Fitting a Minibinder to a DUF1805 Domain-Containing Protein

A surface that mixes oily and polar groups sets a binder two tasks at once. The binder must cover the nonpolar side chains closely, and it must compensate any polar group that it takes out of water. The site considered here, on a DUF1805 domain-containing protein, poses this problem across strands, loops and a stretch of helix.

The target sequence is: MMQIDSIEIGGKVYQFFKSDLGNAPLLFIKGSKGYAMCGYLNMETSNKVGDIAVRVMGVKTLDDMLSAKVVEASQEAQKVGINPGDVLRNVIDKL

The starting minibinder, 85 residues long, is: MKKKKSEIPPENSFIVRVIFRDGGRVKRDAIQFDESDPQDFAHAFQELLVRQRGFGGTISVAEMKGKSEAVKELARAVVDFLREN

All structures and binding outcomes here are computed predictions, not measurements. Each candidate is one mutation of the best design so far and is compared with it. At first this is the starting design, which the model cannot place reliably on the target.

Relative to the starting design, F45R is predicted to weaken the association with the target. Neither version settles into a dependable complex, so contacts cannot explain the cost of trading an aromatic ring for a charge in the binder's first helix. F45 stays.

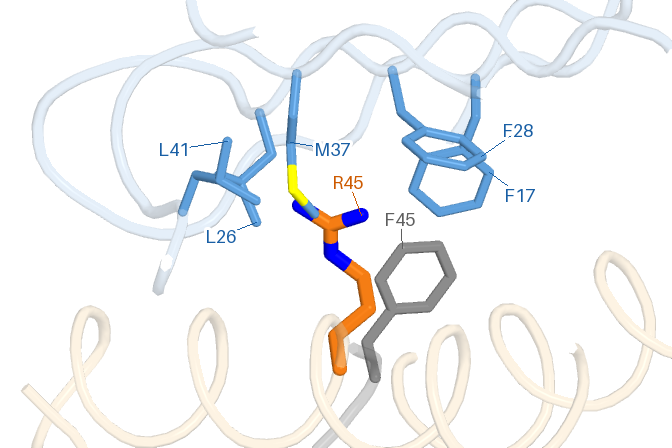
F45R is shown with the old side chain in gray, the new one in orange, and target F17, L26, F28, M37 and L41 in blue. These views use one predicted model apiece and draw its polar contacts as dashes; the discussion ignores those that don't recur across predictions.

For N85Q, the model expects binding to hold about level. The binder's terminal residue keeps its amide and grows by one methylene group, and the placement remains uncertain. The mutation is not carried forward.

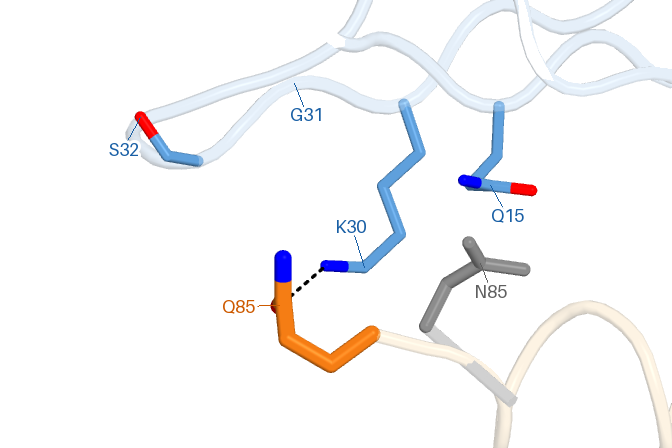
N85Q is shown with target Q15, K30, G31 and S32.

When E84L is evaluated for its effect on binding, the prediction is strongly favorable. The binder now has a defined position, in which L84, in the loop after its second helix, rests against target Q15 and makes a backbone hydrogen bond to target K30. Glutamate has the same backbone, so the gain probably begins with the side chain: leucine can lie against a neighbor without the cost of stripping water from a charge. This candidate becomes the best design so far.

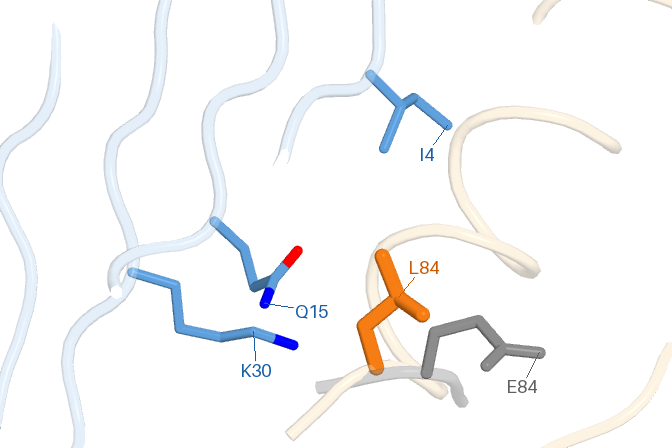
E84L is shown with target I4, Q15 and K30.

The G54R variant's predicted grip on the target is tighter than before. Neither residue makes a lasting target contact in this comparison, although binder P38 gains packing against target Y40. Position 54 lies in the first helix, and arginine favors a helix far more than glycine does, so the benefit may come from a steadier backbone. G54R is kept alongside E84L.

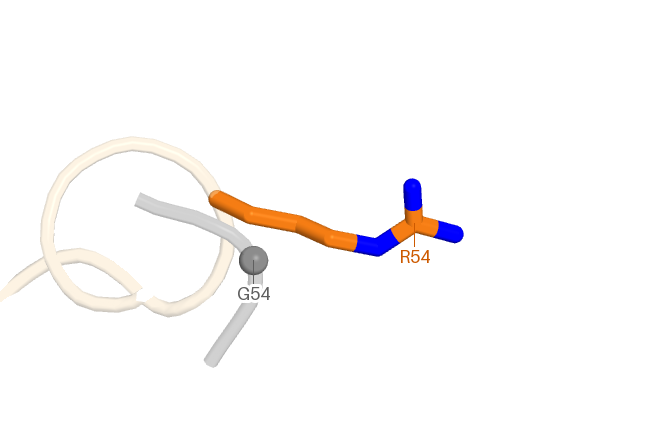
G54R is shown with no target residue near enough to draw.

If the binder carries P38W, it is expected to bind much less strongly. Proline, in the first helix, nestles against target loop residues L21, G22 and Y40, whereas with tryptophan the model finds no reliable arrangement. The likely cause is that a space suited to proline's compact ring cannot take an indole. P38 stays.

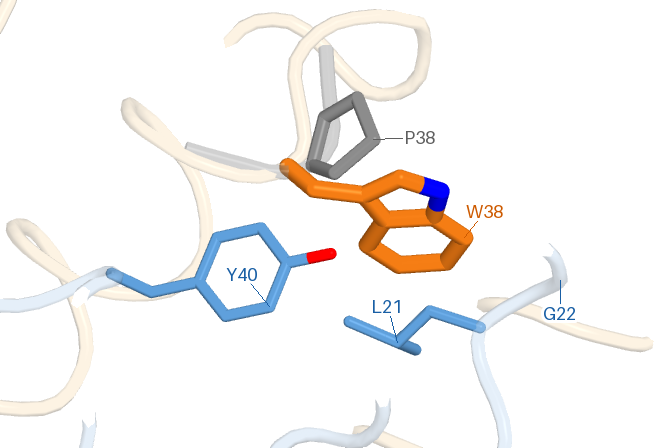
P38W is shown with target L21, G22 and Y40.

The modelled interaction of the A42L variant loses a great deal of strength against the best design so far. Alanine, one turn along the same helix, touches target Y40, and leucine leaves the complex undefined. The helix apparently approaches so closely that there is room for little more than a methyl group. A42 is retained.

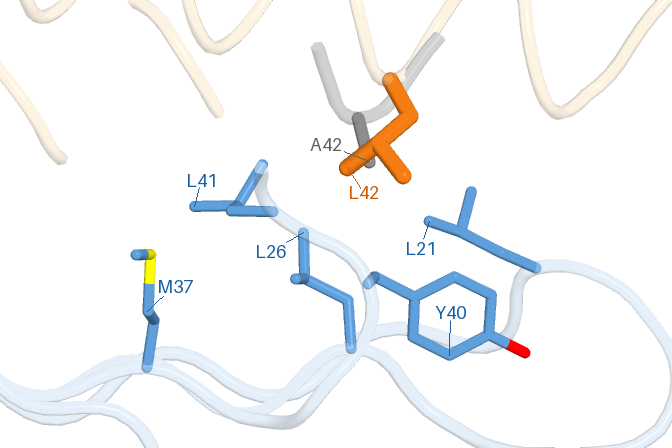
A42L is shown with target L21, L26, M37, Y40 and L41.

Relative to the best design so far, Q46L leaves the predicted association essentially unaltered. Glutamine in the first helix lies against target L41 and N42, hydrogen bonding to the target's N42 backbone and to its S46. Leucine gives up these bonds and packs against target Y35 and L41. Nonpolar burial seems to repay the lost polar contacts, but with no net gain, Q46 stays.

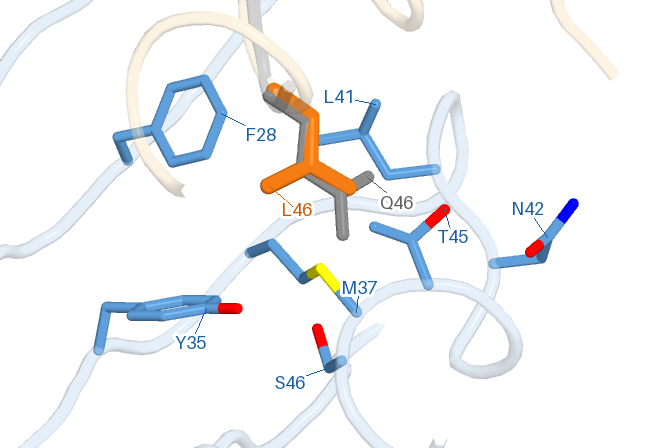
Q46L is shown with target F28, Y35, M37, L41, N42, T45 and S46.

For L84Y, the model expects binding to fall sharply. Tyrosine preserves the backbone hydrogen bond to target K30 but loses leucine's packing against target Q15, and binder L82 loses its own backbone bond to that lysine. The larger ring may disturb the seating of the binder's tail. Leucine remains.

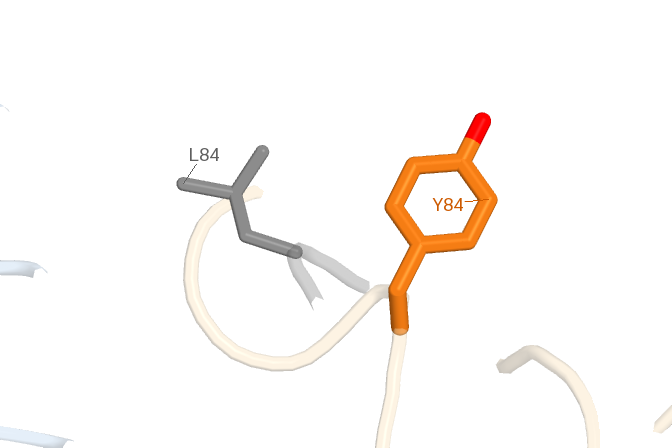
L84Y is shown with the old binder overlaid on the new pose and no target residue near enough to draw.

Evaluated for its effect on binding, Q46Y receives a strongly unfavorable prediction. Tyrosine lacks glutamine's contacts with target N42, but it meets target Y35, M37, L41 and T45 and hydrogen bonds to target S46, including its backbone. Elsewhere, binder V50 reaches target T45 while binder P38 parts from target Y40. Accommodating the ring may shift the whole helix, so plentiful local contacts need not mean a better fit. Q46 is retained.

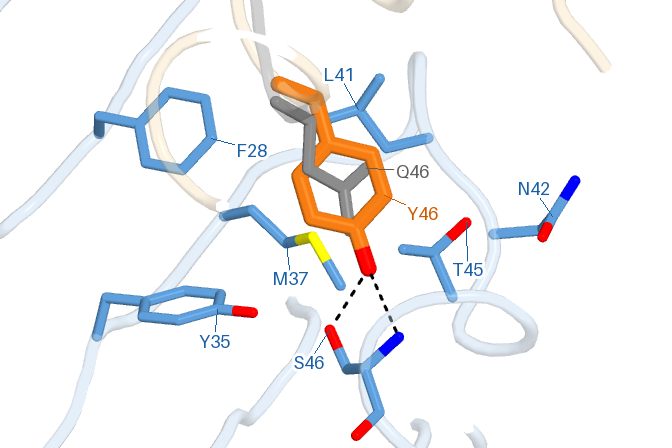
Q46Y is shown with target F28, Y35, M37, L41, N42, T45 and S46.

The Q46A variant's computed grip is far looser than before. A methyl group cannot supply glutamine's reach or hydrogen bonds, and the binder no longer has a dependable placement. With leucine tolerated and both tyrosine and alanine penalized, the position appears to need a side chain of medium size. Glutamine again stays.

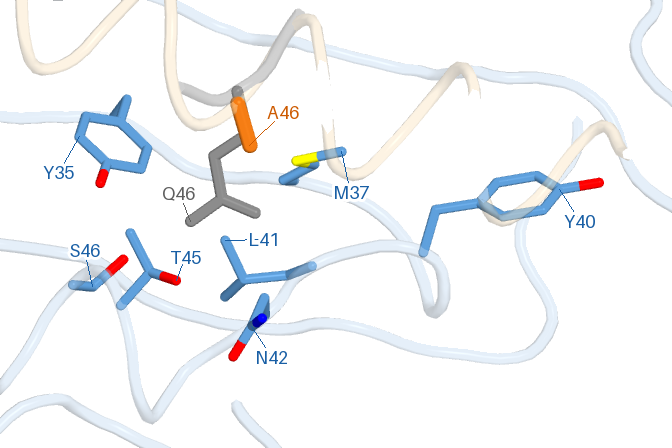
Q46A is overlaid on the earlier design's pose, with target Y35, M37, Y40, L41, N42, T45 and S46.

With the mutation F81I, the binder is predicted to hold the target much less strongly. F81, in the second helix, lies among target I4, Q15, F16, F17, F28 and K30, and its backbone hydrogen bonds to that lysine. With isoleucine, no reliable complex emerges. Both residues are hydrophobic, which suggests that these strands call for the breadth and flatness of the ring. F81 is kept.

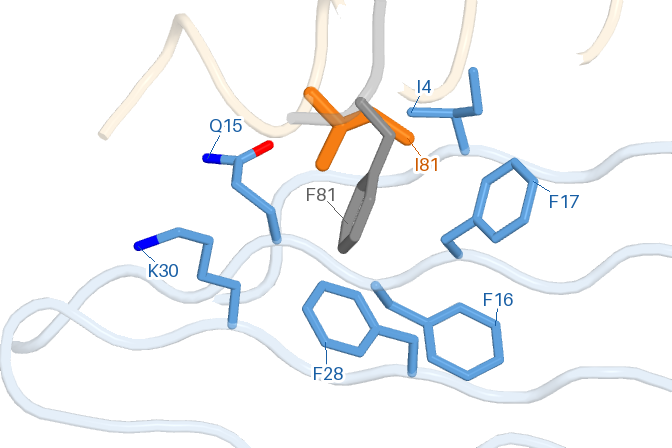
F81I is shown with target I4, Q15, F16, F17, F28 and K30.

The predicted interaction of the L84W variant loses much of its strength against the best design so far. Tryptophan keeps leucine's contacts with target Q15 and K30 and adds target I4 and D5, so the contacts alone do not explain the loss. Taken with the tyrosine result, it suggests that a bulky aromatic group fits poorly here. L84 stays.

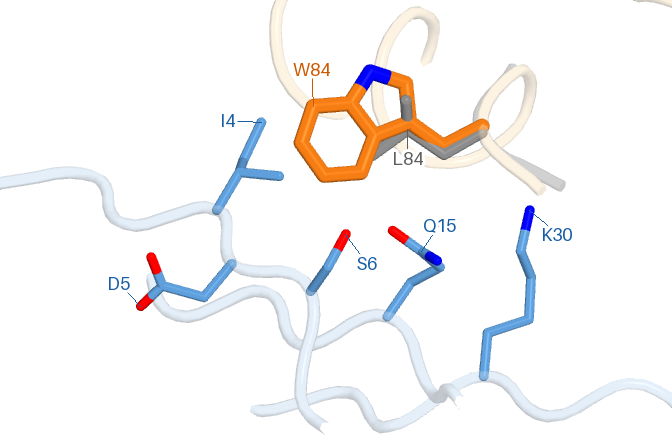
L84W is shown with target I4, D5, S6, Q15 and K30.

Relative to the best design so far, D80R strengthens the modelled association. Aspartate in the second helix has no persistent target contact, and arginine only grazes target I4. So light a touch explains little, and arginine's greater helix preference or the reversal of charge may contribute. D80R joins E84L and G54R.

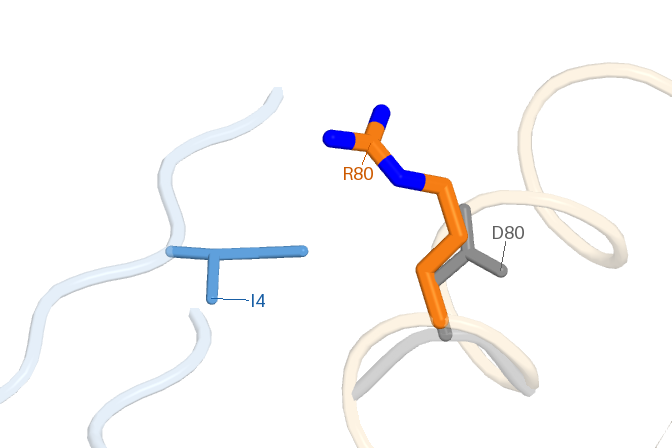
D80R is shown with target I4.

For R80P, the model expects binding to drop steeply. The glancing contact with target I4 disappears, but the larger cost probably lies in the backbone. Proline lacks the amide hydrogen that a helix uses, and it could distort the turn that presents binder F81. R80 is retained.

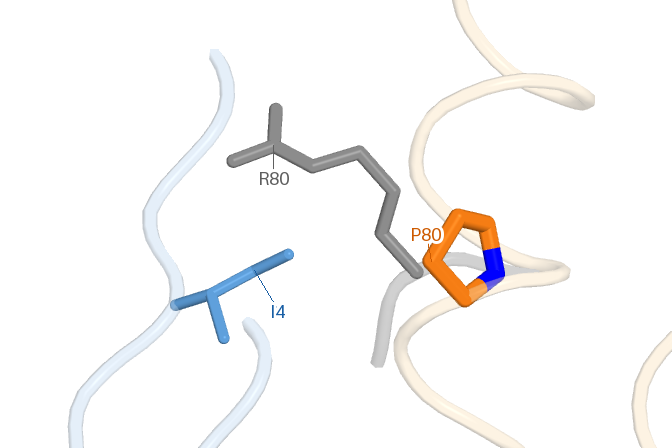
R80P is shown with target I4.

When R53S is assessed for its effect on binding, the computed verdict is strongly unfavorable. Arginine extends from the first helix to hydrogen bond with the backbone of target G31, S32 and K33, and it lies along target G34 and Y35. Serine maintains no target contact, presumably because it is too short to span the gap. R53 stays.

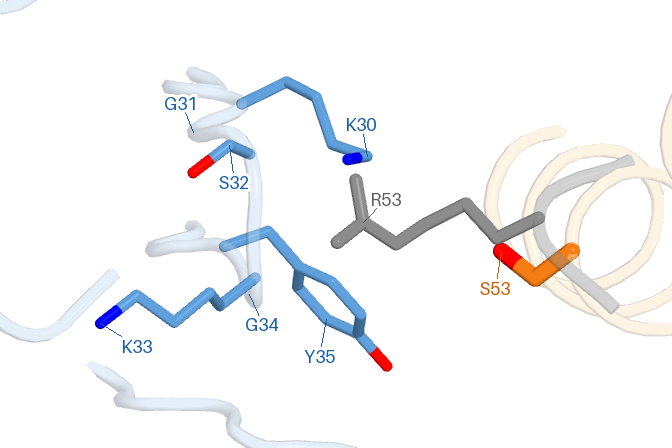
R53S is shown with target K30, G31, S32, K33, G34 and Y35.

The E47S variant's expected grip is about as tight as before. Glutamate in the first helix merely brushes target T45, and serine has no consistent partner. The position seems peripheral, with little to lose from shortening. The mutation is not adopted.

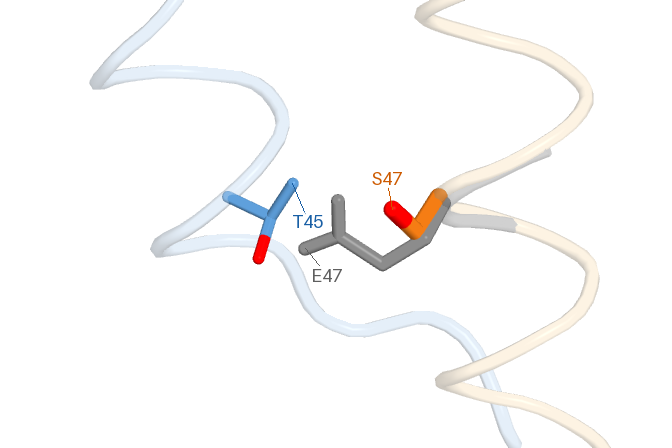
E47S is shown with target T45.

If the binder takes F41I, it is predicted to bind more strongly. Both side chains pack against target L21 from the first helix, while binder L74, in the second, exchanges target M2 for target F17. The smaller residue may let the helices settle differently against the strands. F41I is carried forward.

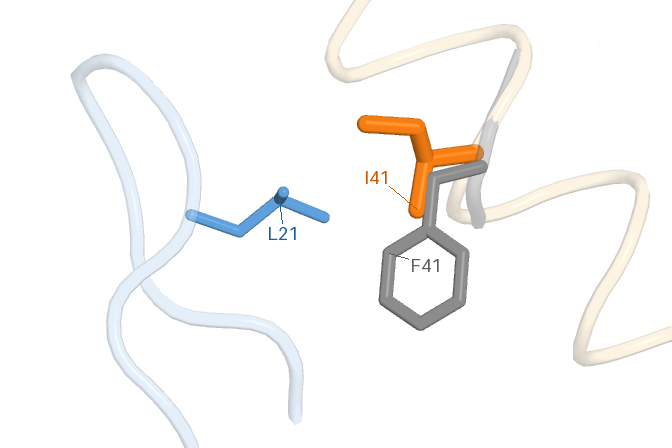
F41I is shown with target L21.

The best design overall is F41I/G54R/D80R/E84L, which has a confidently modelled interface and far stronger predicted binding than the start. Its sequence is: MKKKKSEIPPENSFIVRVIFRDGGRVKRDAIQFDESDPQDIAHAFQELLVRQRRFGGTISVAEMKGKSEAVKELARAVVRFLRLN

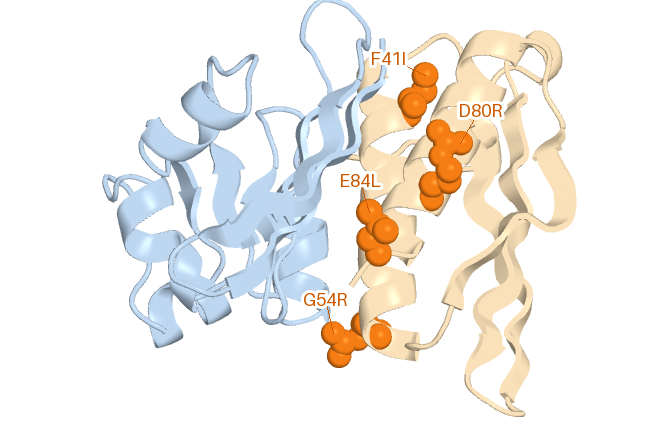
The whole final complex is shown with the target in pale blue, the binder in pale orange, and the side chains that differ from the start as orange spheres.

The predictions favor a binder that covers the target's strands with well-fitted nonpolar groups. The aromatic ring of binder F81 is central, and leucine is the best residue tried at position 84, against target Q15. In the final complex, binder L74, A77 and V78 gather on target F17, and binder L49 covers target F28 and Y35, though these positions are untested by mutation. Near target L21 and Y40, the preference is for compact binder residues: proline at 38, isoleucine at 41 and alanine at 42. Binder position 46 does best with a medium-sized chain, either glutamine or leucine.

For the target's polar groups, the predictions favor long side chains and well-placed backbone. In the final design, binder R53 and R54 both form salt bridges with target D51, and they hydrogen bond to the backbone of target K33 and V49, respectively. The binder's backbone at 81, 82 and 84 engages target K30, while helix-friendly R80 rests on target I4. The changes to avoid are added bulk at binder positions 38 and 42, aromatic rings at 46 and 84, truncation at 46 or 53, loss of the ring at 81, arginine at 45 and proline at 80.